The starting design is a nanobody modelled against the crossover junction endodeoxyribonuclease RuvC from Chloroflexus aggregans, and it sits on this target mainly through its CDR2 and CDR3 loops.

Here is the target: MRALGIDPGTATMGWGVVERDGGVLRLVDVGALTTPAGMPQPERLLQLYNGLRAIIERLQPDTAAVEELFFGKNVNTALTVGQARGVALLALAQAGIPVYEYKPTAVKQAVAGYGGADKRQMQEMVRLTLGLATVPRPDDAADALAIAICHAYTAPTLQRFGVS

And here is the starting binder: EVQLVESGGGLVQPGGSLRLSCAASGFTLGDFGMSWVRQAPGKGLEWIGRIFVLGSTKYNPSLKSLVTISRDNSKNTLYLQMNSLRAEDTATYYCARGSTGIYKKPDIRAAFDYWGQGTTVTVSS

Predicted structure:
């Protein structure tokens, strides 16, 4: 079962793909889609969309995961993250793969063993879980892998085969 | 409004070939990931493969050499080409549209949101 995790953002959209086989998790690929700050927002969103579509076609995930949005104090950040997240959801809907949503605390619980883990603890647990020599960079890529790991541990095996 | 209608099933001899069609209406087929799934008598569902929006395909490894999924977007139609058919390929064959929902709990129905009624293929001499 191959799971895609996405950490949405306009400037940087983190993505990570893991494969679970018999309870063993391995990294398939990880990265970040970036867009220039001076580019108009619609063009930035188009680049994120096209980039994510290409990743989906290349890596052929069976399922995908995103974090639930939490609307904090900064409305402008929430809007730009929401726009990038909408682009990701569009690409996933077109791919026809199941999409799951996780609370940030659920991701932390799954990866680090408790919901209060800080960013450094999360990144170290991603590294250890996947058997990597170094923490994946940028932070957005590591965050996306954490979401993918959470999903790979949580999703039932039957998701891959699509039953009615 | 969304409908998927499979056709092309029937009786075929072992070693034969068959092409199944799935006519889609109520949506643009080329805008969505599409799958073929089959169910042999008395058995569970078996995923055959998927075609992604940009045209790449992924197959069940056990069937990869026997099947080819294609589509004709101008006809809004999905195809399954099957070759070297065997008795164990006897099944009802369904096309299905991949899910567009967002889920908070794993659910068997999460993979596909629309199914056809199926077309039956019988491989017998």
């Amino acid at each position: 079962m191959r799971a895609l995790g996405i950490d949405p953002g306009t400037a940087t959209m983190g993505w990570g793909v893991v494969e679970r086989d018999g309870g063993v998790l391995r990294l398939v690929d990880v990265g970040a889609l970036t867009t220039p700050a001076g580019m108009p927002q619609p063009e930035r969103l188009l680049q994120l969309y096209n980039g994510l579509r290409a990743i989906i076609e290349r890596l052929q995930p069976d399922t995908a995961a995103v974090e639930e949005l939490f609307f904090g104090k900064n409305v402008n950040t929430a809007l730009t993250v929401g726009q990038a997240r909408g682009v990701a959801l569009l690409a996933l809907a077109q791919a026809g793969i199941p999409v799951y949503e996780y609370k940030p605390t659920a991701v932390k619980q799954a990866v680090a063993g408790y919901g209060g883990a800080d960013k450094r603890q999360m990144q170290e647990m991603v590294r250890l879980t996947l058997g990597l020599a170094t923490v994946p960079r940028p932070d957005d890529a590591a965050d996306a892998l954490a979401i993918a790991i959470c999903h790979a541990y949580t999703a039932p095996t039957l998701q891959r085969f699509g039953v009615s | 409004e969304v409908q998927l209608v499979e056709s092309g099933g029937g009786l075929v001899q072992p070693g034969g070939s068959l092409r199944l069609s799935c006519a889609a209406s109520g949506f643009t087929l080329g805008d969505f990931g599409m799958s073929w799934v089959r169910q042999a008598p008395g058995k569970g569902l078996e995923w055959i493969g998927r075609i992604f929006v940009l045209g790449s395909t992924k197959y069940n490894p056990s069937l990869k050499s026997l099947v080819t999924i294609s589509r004709d977007n101008s006809k809004n139609t999905l195809y399954l080409q099957m070759n070297s058919l065997r008795a164990e390929d006897t099944a009802t064959y369904y096309c299905a549209r991949g899910s567009t929902g967002i889920y908070k709990k794993p659910d068997i129905r999460a993979a596909f949101d629309y199914w056809g009624q199926g077309t039956t293929v019988t491989v017998s001499s």

We number sequentially along each chain, without an antibody scheme. Every structure and every effect on binding here comes from computation, not experiment.

In CDR2, the binder's Phe52 and Leu54 lie against a target helix, while Ser56 hydrogen-bonds to target Glu57 and Lys58 forms a salt bridge with target Asp62. In CDR3, Tyr103 pairs backbone to backbone with a target strand at Val99 and Glu101, and Lys104 reaches target Glu68. Each round modifies the best design so far, which we call the parent sequence.

Round one makes the substitutions D31S, G33A and I108P. In CDR1, Asp31 grazes target Gln94 and Gly33 shares a backbone hydrogen bond with it; in CDR3, Ile108 rests on target Leu158. As a result of these changes, predicted affinity is lost, and the parent sequence stays. No reliable pose emerges, so we cannot single out a cause.

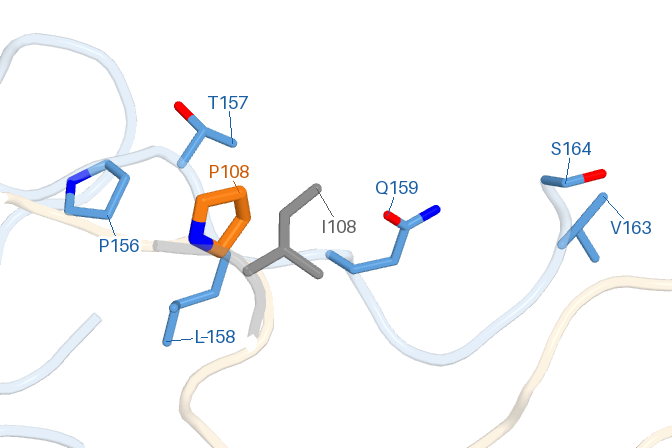
Here is I108P near target Pro156, Leu158 and Val163, with the old side chain gray, the new one orange and the target's residues blue. Here and below, any dashes link polar atoms that lie close in one sampled model; the text follows the consensus of the predictions, so the two can differ.

Round two pairs Y103L with D107S in CDR3. Tyr103 lays its ring on target Tyr100, which Asp107 only brushes. With this pair, the model suggests, the binder may well bind less avidly, so neither is kept. Its placement is uncertain, and either substitution could be responsible.

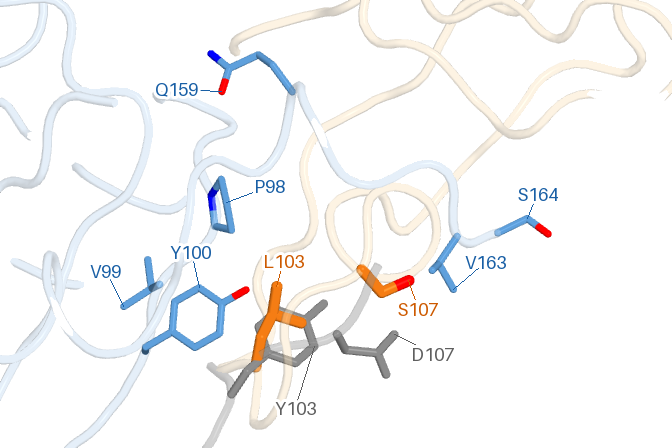
Y103L and D107S appear with target Pro98, Val99 and Tyr100.

Round three combines F32S, V53S and I108M. Phe32 in CDR1 skims target Ala93 and Gln94, Val53 in CDR2 leans on Gln94 and bonds through its backbone to Glu57, and Ile108 meets Leu158. Computed scoring places the variant about level with the parent sequence, which we retain. Ser53 now hydrogen-bonds to the target's Gln94 backbone, and Met108 spreads over target Pro156, Leu158 and Phe161, yet the new contacts bring no clear advantage.

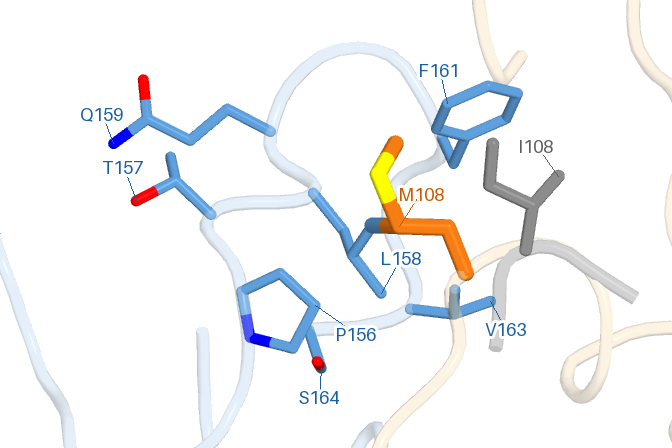
I108M is shown beside target Pro156, Leu158 and Phe161.

Round four tries Y103L with I108L, replacing the side chains that rest on target Tyr100 and Leu158. Predicted affinity is neither clearly gained nor lost, and the parent sequence stands. The pose shifts: Leu103 lies against target Pro98 and Tyr100, Leu108 finds target Val163, and the binder's Lys104 loses its salt bridge. Leucine may supply enough hydrophobic surface to stand in for the ring in this setting.

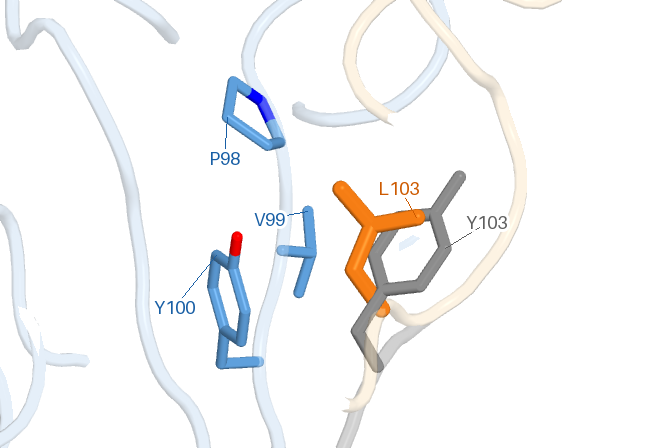
We see Y103L alongside target Pro98, Val99 and Tyr100.

Round five brings F32Y and S99T. Phe32 hardly reaches target Ala93 and Gln94, and Ser99 in CDR3 only skirts Ala93, Gly96 and Ile97. With these substitutions, the binder is expected to bind more avidly, and it becomes the parent sequence. Tyr32 remains peripheral, while Thr99 settles against target Pro98 and the binder's Phe112 gains contact with Phe161. Threonine's extra methyl plausibly suits the nonpolar proline ring, though Tyr32 may also contribute.

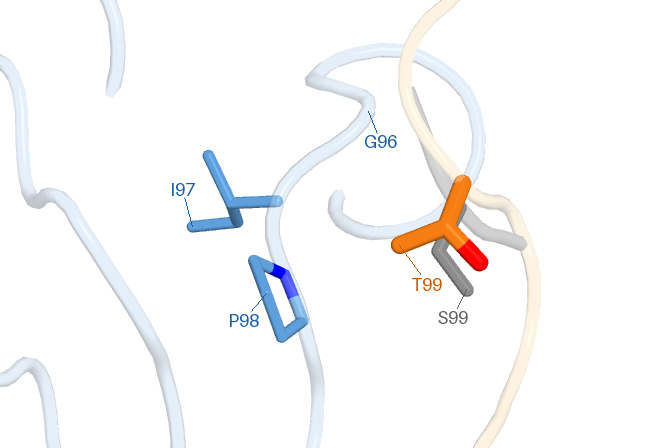
S99T is drawn with target Gly96, Ile97 and Pro98.

Round six is Y103K alone, at the residue that follows the target strand and covers Tyr100. The computation places it far below the parent sequence, and we drop it. There is no dependable pose, but a flexible, charged lysine is probably a poor replacement for a broad nonpolar surface.

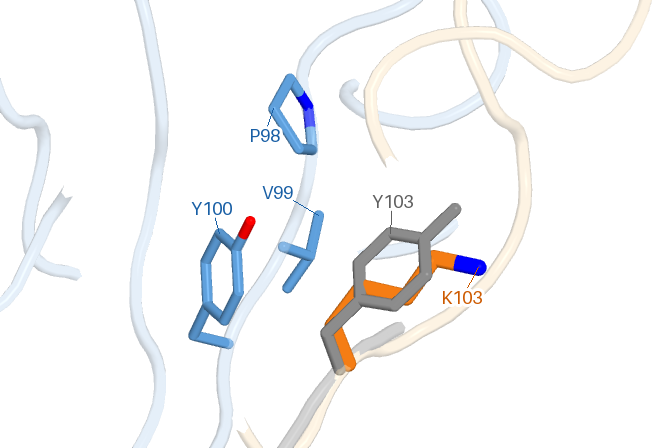
This view shows Y103K with target Pro98, Val99 and Tyr100.

Round seven makes G98Q, at a CDR3 glycine that lightly touches target Gly96. As a result, a great deal of predicted affinity is lost, and glycine stays. The model cannot place this binder with confidence. Perhaps there is little room for a side chain, or the loop needs glycine's backbone freedom.

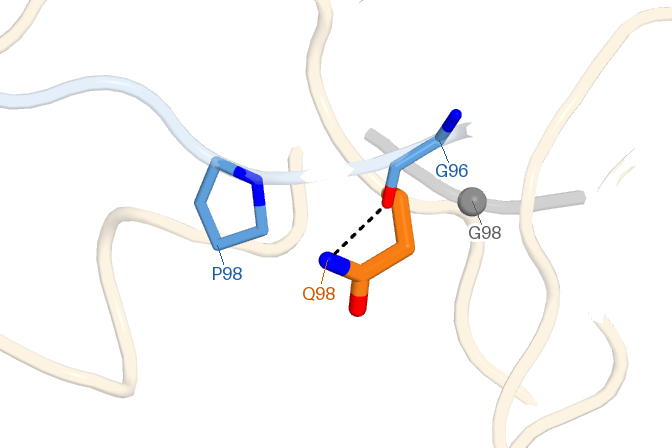
G98Q appears near target Gly96 and Pro98.

Round eight joins G98S to I102H. Gly98 borders target Gly96, while Ile102, further along CDR3, nestles against target Leu89, Val99 and Glu101. With both changes, the binder is predicted to bind far less avidly, and they are discarded. No trustworthy pose results. Polar histidine may suit that largely hydrophobic patch poorly, but losing the glycine could be enough.

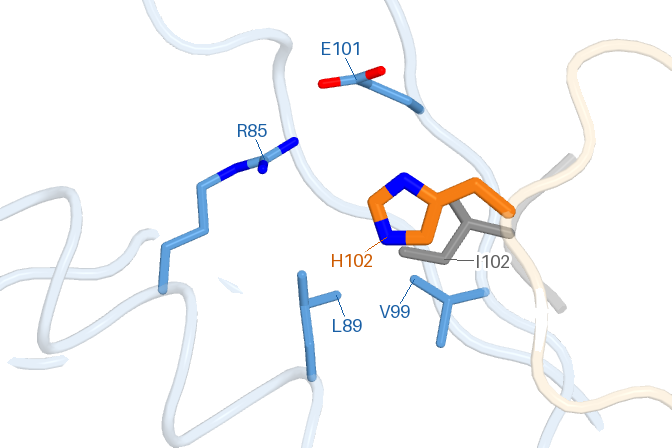
I102H is shown among target Arg85, Leu89, Val99 and Glu101.

Round nine, Y103G, removes the side chain lying on target Tyr100. Modelled binding falls far below that of the parent sequence, which stays, and the pose is unresolved. Glycine can still form backbone hydrogen bonds, so the likely cost is lost packing or a floppier loop.

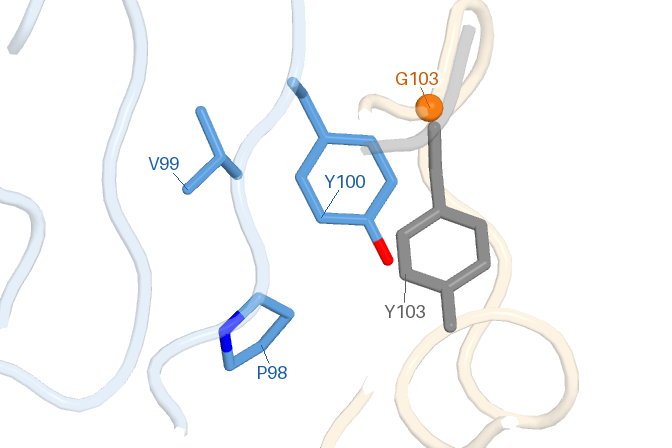
Here Y103G is seen with target Pro98, Val99 and Tyr100.

Round ten combines V53L and T99S, at the residues touching target Gln94 and Pro98, respectively. As a result, computed affinity is lost, and neither carries forward. Without a reliable structure, we cannot separate possible crowding by leucine from the loss of threonine's methyl.

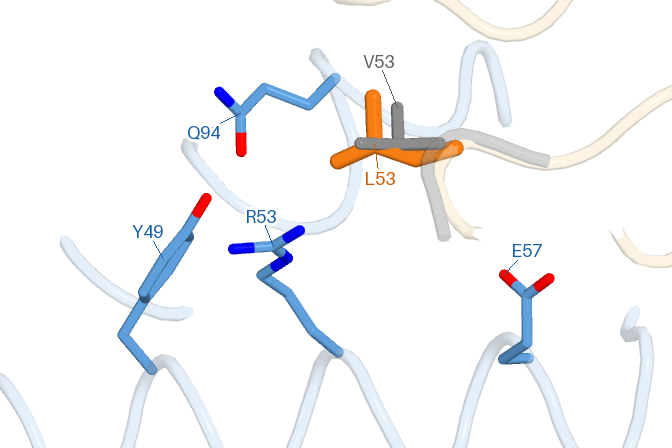
V53L is drawn with target Tyr49, Arg53, Glu57 and Gln94.

Round eleven is S56K. In the parent sequence, this CDR2 serine tucks against target Glu57 and hydrogen-bonds to both Glu57 and Gln60. With lysine, the binder is expected to bind much less avidly, so serine stays. The new pose is doubtful. Although a positive charge looks attractive beside glutamate, a long side chain probably cannot reproduce the hydroxyl's close bonds.

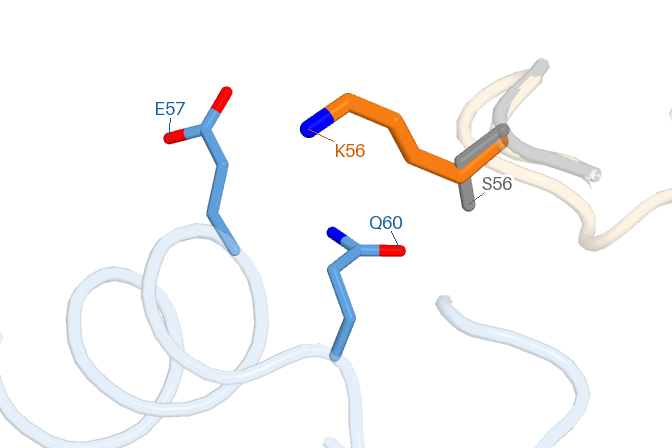
S56K is shown near target Glu57 and Gln60, with the old binder laid onto the new pose.

Round twelve tries K104H in CDR3, where the lysine now lies against target Glu101. The prediction puts it about level with the parent sequence, which is unchanged. Histidine keeps that contact, and the binder's framework residues Leu45 and Trp47 pick up contacts near the target's C terminus. The swap may matter little because this lysine has no salt bridge to lose.

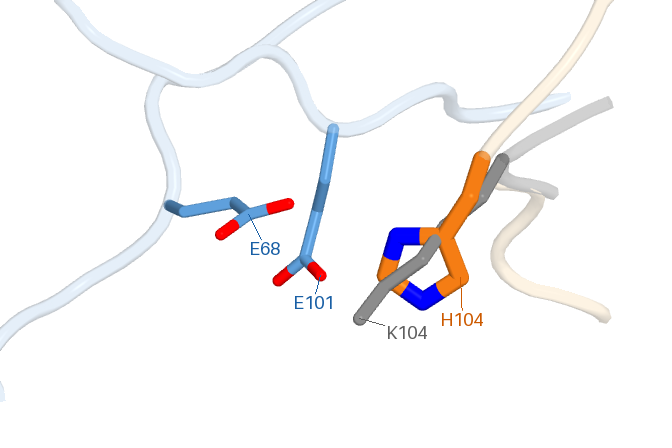
K104H appears beside target Glu68 and Glu101.

Round thirteen makes V53P, K104R and I108P. Val53 contacts target Glu57 and Gln94, Lys104 leans on Glu101, and Ile108 by now has no consistent partner. As a result of these substitutions, a great deal of predicted affinity is gained, and this becomes the parent sequence. Pro53 fits against target Gln94 and Ala95, Arg104 forms salt bridges with Glu68 and Glu101, and Pro108 meets Pro156. Framework Trp115 also reaches target Phe161. Arginine's broad charged group suits neighbouring carboxylates, and the prolines may steady their loops, but the credit belongs to the set. Recall that I108P was also part of round one's predicted loss.

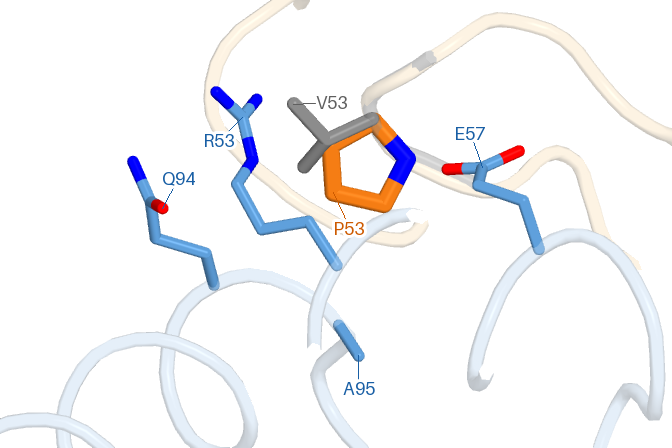
We see V53P with target Arg53, Glu57, Gln94 and Ala95.

Round fourteen introduces P53W, S56Q and P108F. Pro53 rests on target Gln94 and Ala95, Ser56 bonds to Glu57 and Gln60, and Pro108 touches Pro156. With these replacements, the modelled binder binds far less avidly, and all are dropped. No convincing pose appears. Every side chain grows, so crowding is plausible, as is disruption of the serine's bonds.

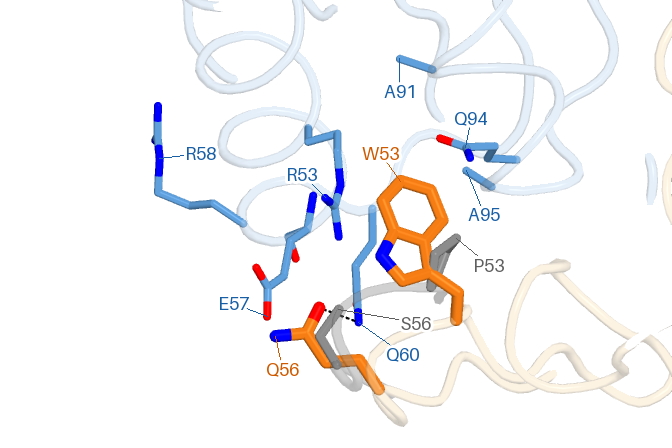
S56Q and P53W are shown with target Glu57, Gln60, Gln94 and Ala95.

Round fifteen is L54R. This CDR2 leucine lies across Arg53 and Glu57 of the target helix, and its backbone bonds to that glutamate. Computed scoring places the variant far below the parent sequence, so leucine remains. The pose is unreliable, but the new arginine may give up snug packing and be repelled by the target's Arg53.

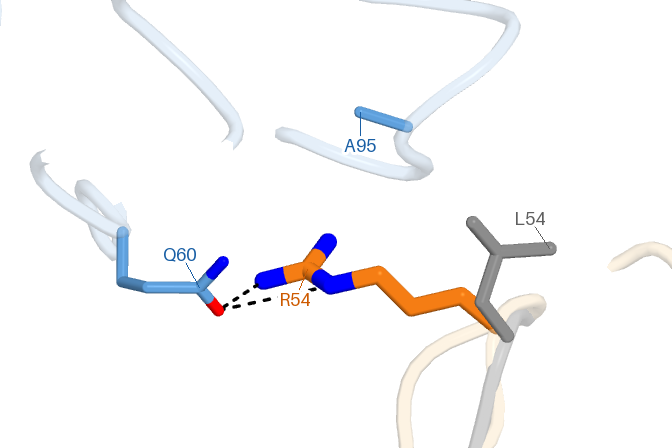
L54R is drawn with target Gln60 and Ala95, with the old binder overlaid on the new pose.

Round sixteen makes T99L, where threonine sits on target Pro98 and now shares a backbone hydrogen bond with Gly96. As a result, much predicted affinity is lost, and threonine stays. Leu99 still touches Pro98, but that hydrogen bond disappears, as does the packing of binder Ser56, Thr100 and Ile102 on target Glu57, Ala93 and Val99, respectively. The larger side chain seems to lever its neighbours away, despite new framework bonds to target Phe161.

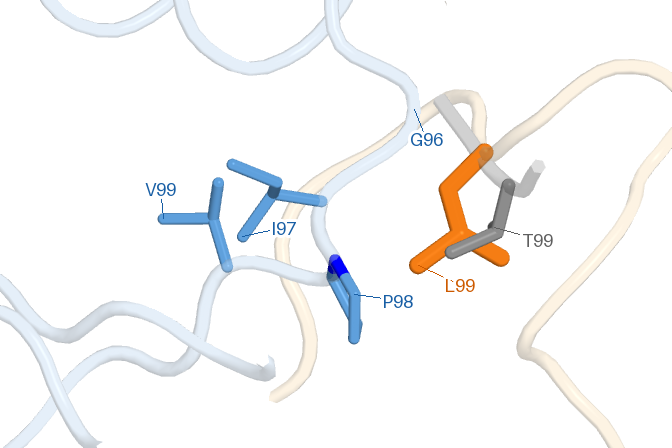
T99L appears with target Gly96, Ile97, Pro98 and Val99.

Round seventeen combines T99S and Y103G, trimming the side chains on target Pro98 and Tyr100. With this pair, the binder is predicted to bind far less avidly, and we keep the parent sequence. Gly103 retains the backbone bonds to target Val99 and Glu101 but leaves Tyr100 uncovered, Ser99 makes only glancing contact, and the framework contacts rearrange. Backbone pairing apparently needs the support of side-chain packing.

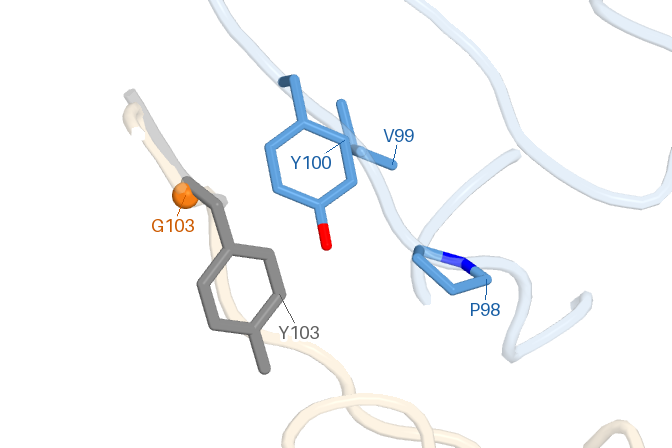
Y103G is pictured beside target Pro98, Val99 and Tyr100.

Round eighteen is G101R, at a CDR3 glycine that scarcely meets target Val99. The computation places it slightly above the parent sequence, and it is carried forward. Arginine also merely brushes Val99, and the binder's Pro106 loses contact with target Pro156, so the contacts do not explain this small gain.

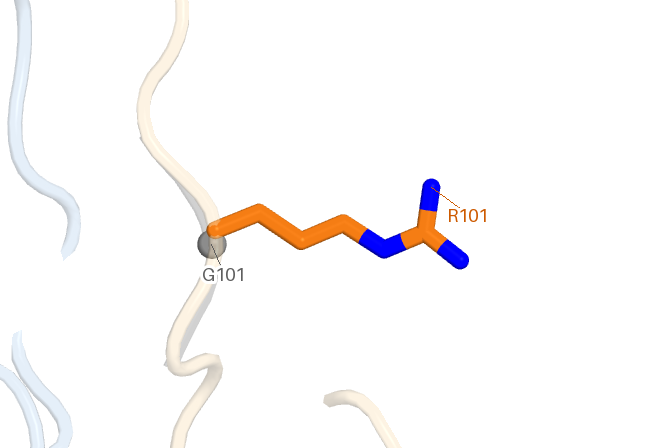
G101R is shown with no target residue close enough to be drawn.

That variant is the best overall, carrying F32Y, V53P, S99T, G101R, K104R and I108P. Its predicted binding is far better than the starting design's, although confidence in the modelled interface is only moderate.

Its sequence is: EVQLVESGGGLVQPGGSLRLSCAASGFTLGDYGMSWVRQAPGKGLEWIGRIFPLGSTKYNPSLKSLVTISRDNSKNTLYLQMNSLRAEDTATYYCARGTTRIYRKPDPRAAFDYWGQGTTVTVSS

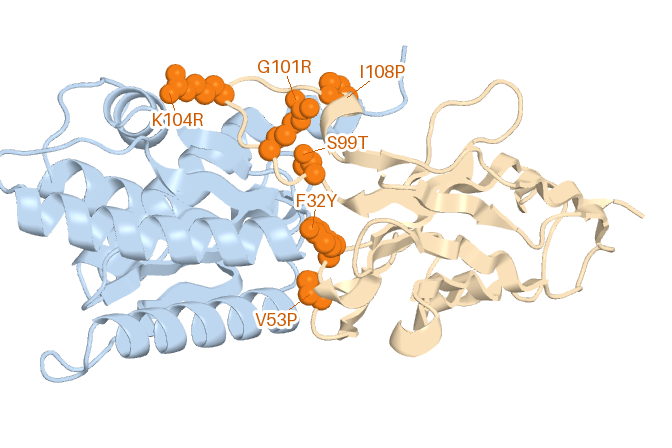
The whole final complex shows the target in pale blue and the binder in pale orange, with side chains that differ from the start as orange spheres.

So what does this target want from a binder? In CDR2, the predictions favor hydrophobic Phe52 and Leu54 against the target helix, a small hydrogen-bonding serine at 56 for target Glu57 and Gln60, and a compact residue such as proline at 53. Lys58 pairs with target Asp62, though neither it nor Phe52 is ever varied.

In CDR3, they favor glycine at 98, threonine at 99 against target Pro98, and hydrophobic bulk at 102 and 103, with tyrosine covering target Tyr100 while its backbone pairs with the strand. Arginine at 104 serves target Glu68 and Glu101, and Pro108 ends up joining framework Leu45 and Trp115 around target Phe161. The preferences at 53, 102 and 108, and for arginine at 104, rest on combined substitutions and are less certain.

What the predictions disfavor is a long, charged side chain at 54, 56 or 103, added bulk at 98 or 99, and stripping position 103 to bare backbone. They favor a close fit along the helix and the strand, with positive charge where it can reach the target's acidic residues without disturbing that fit.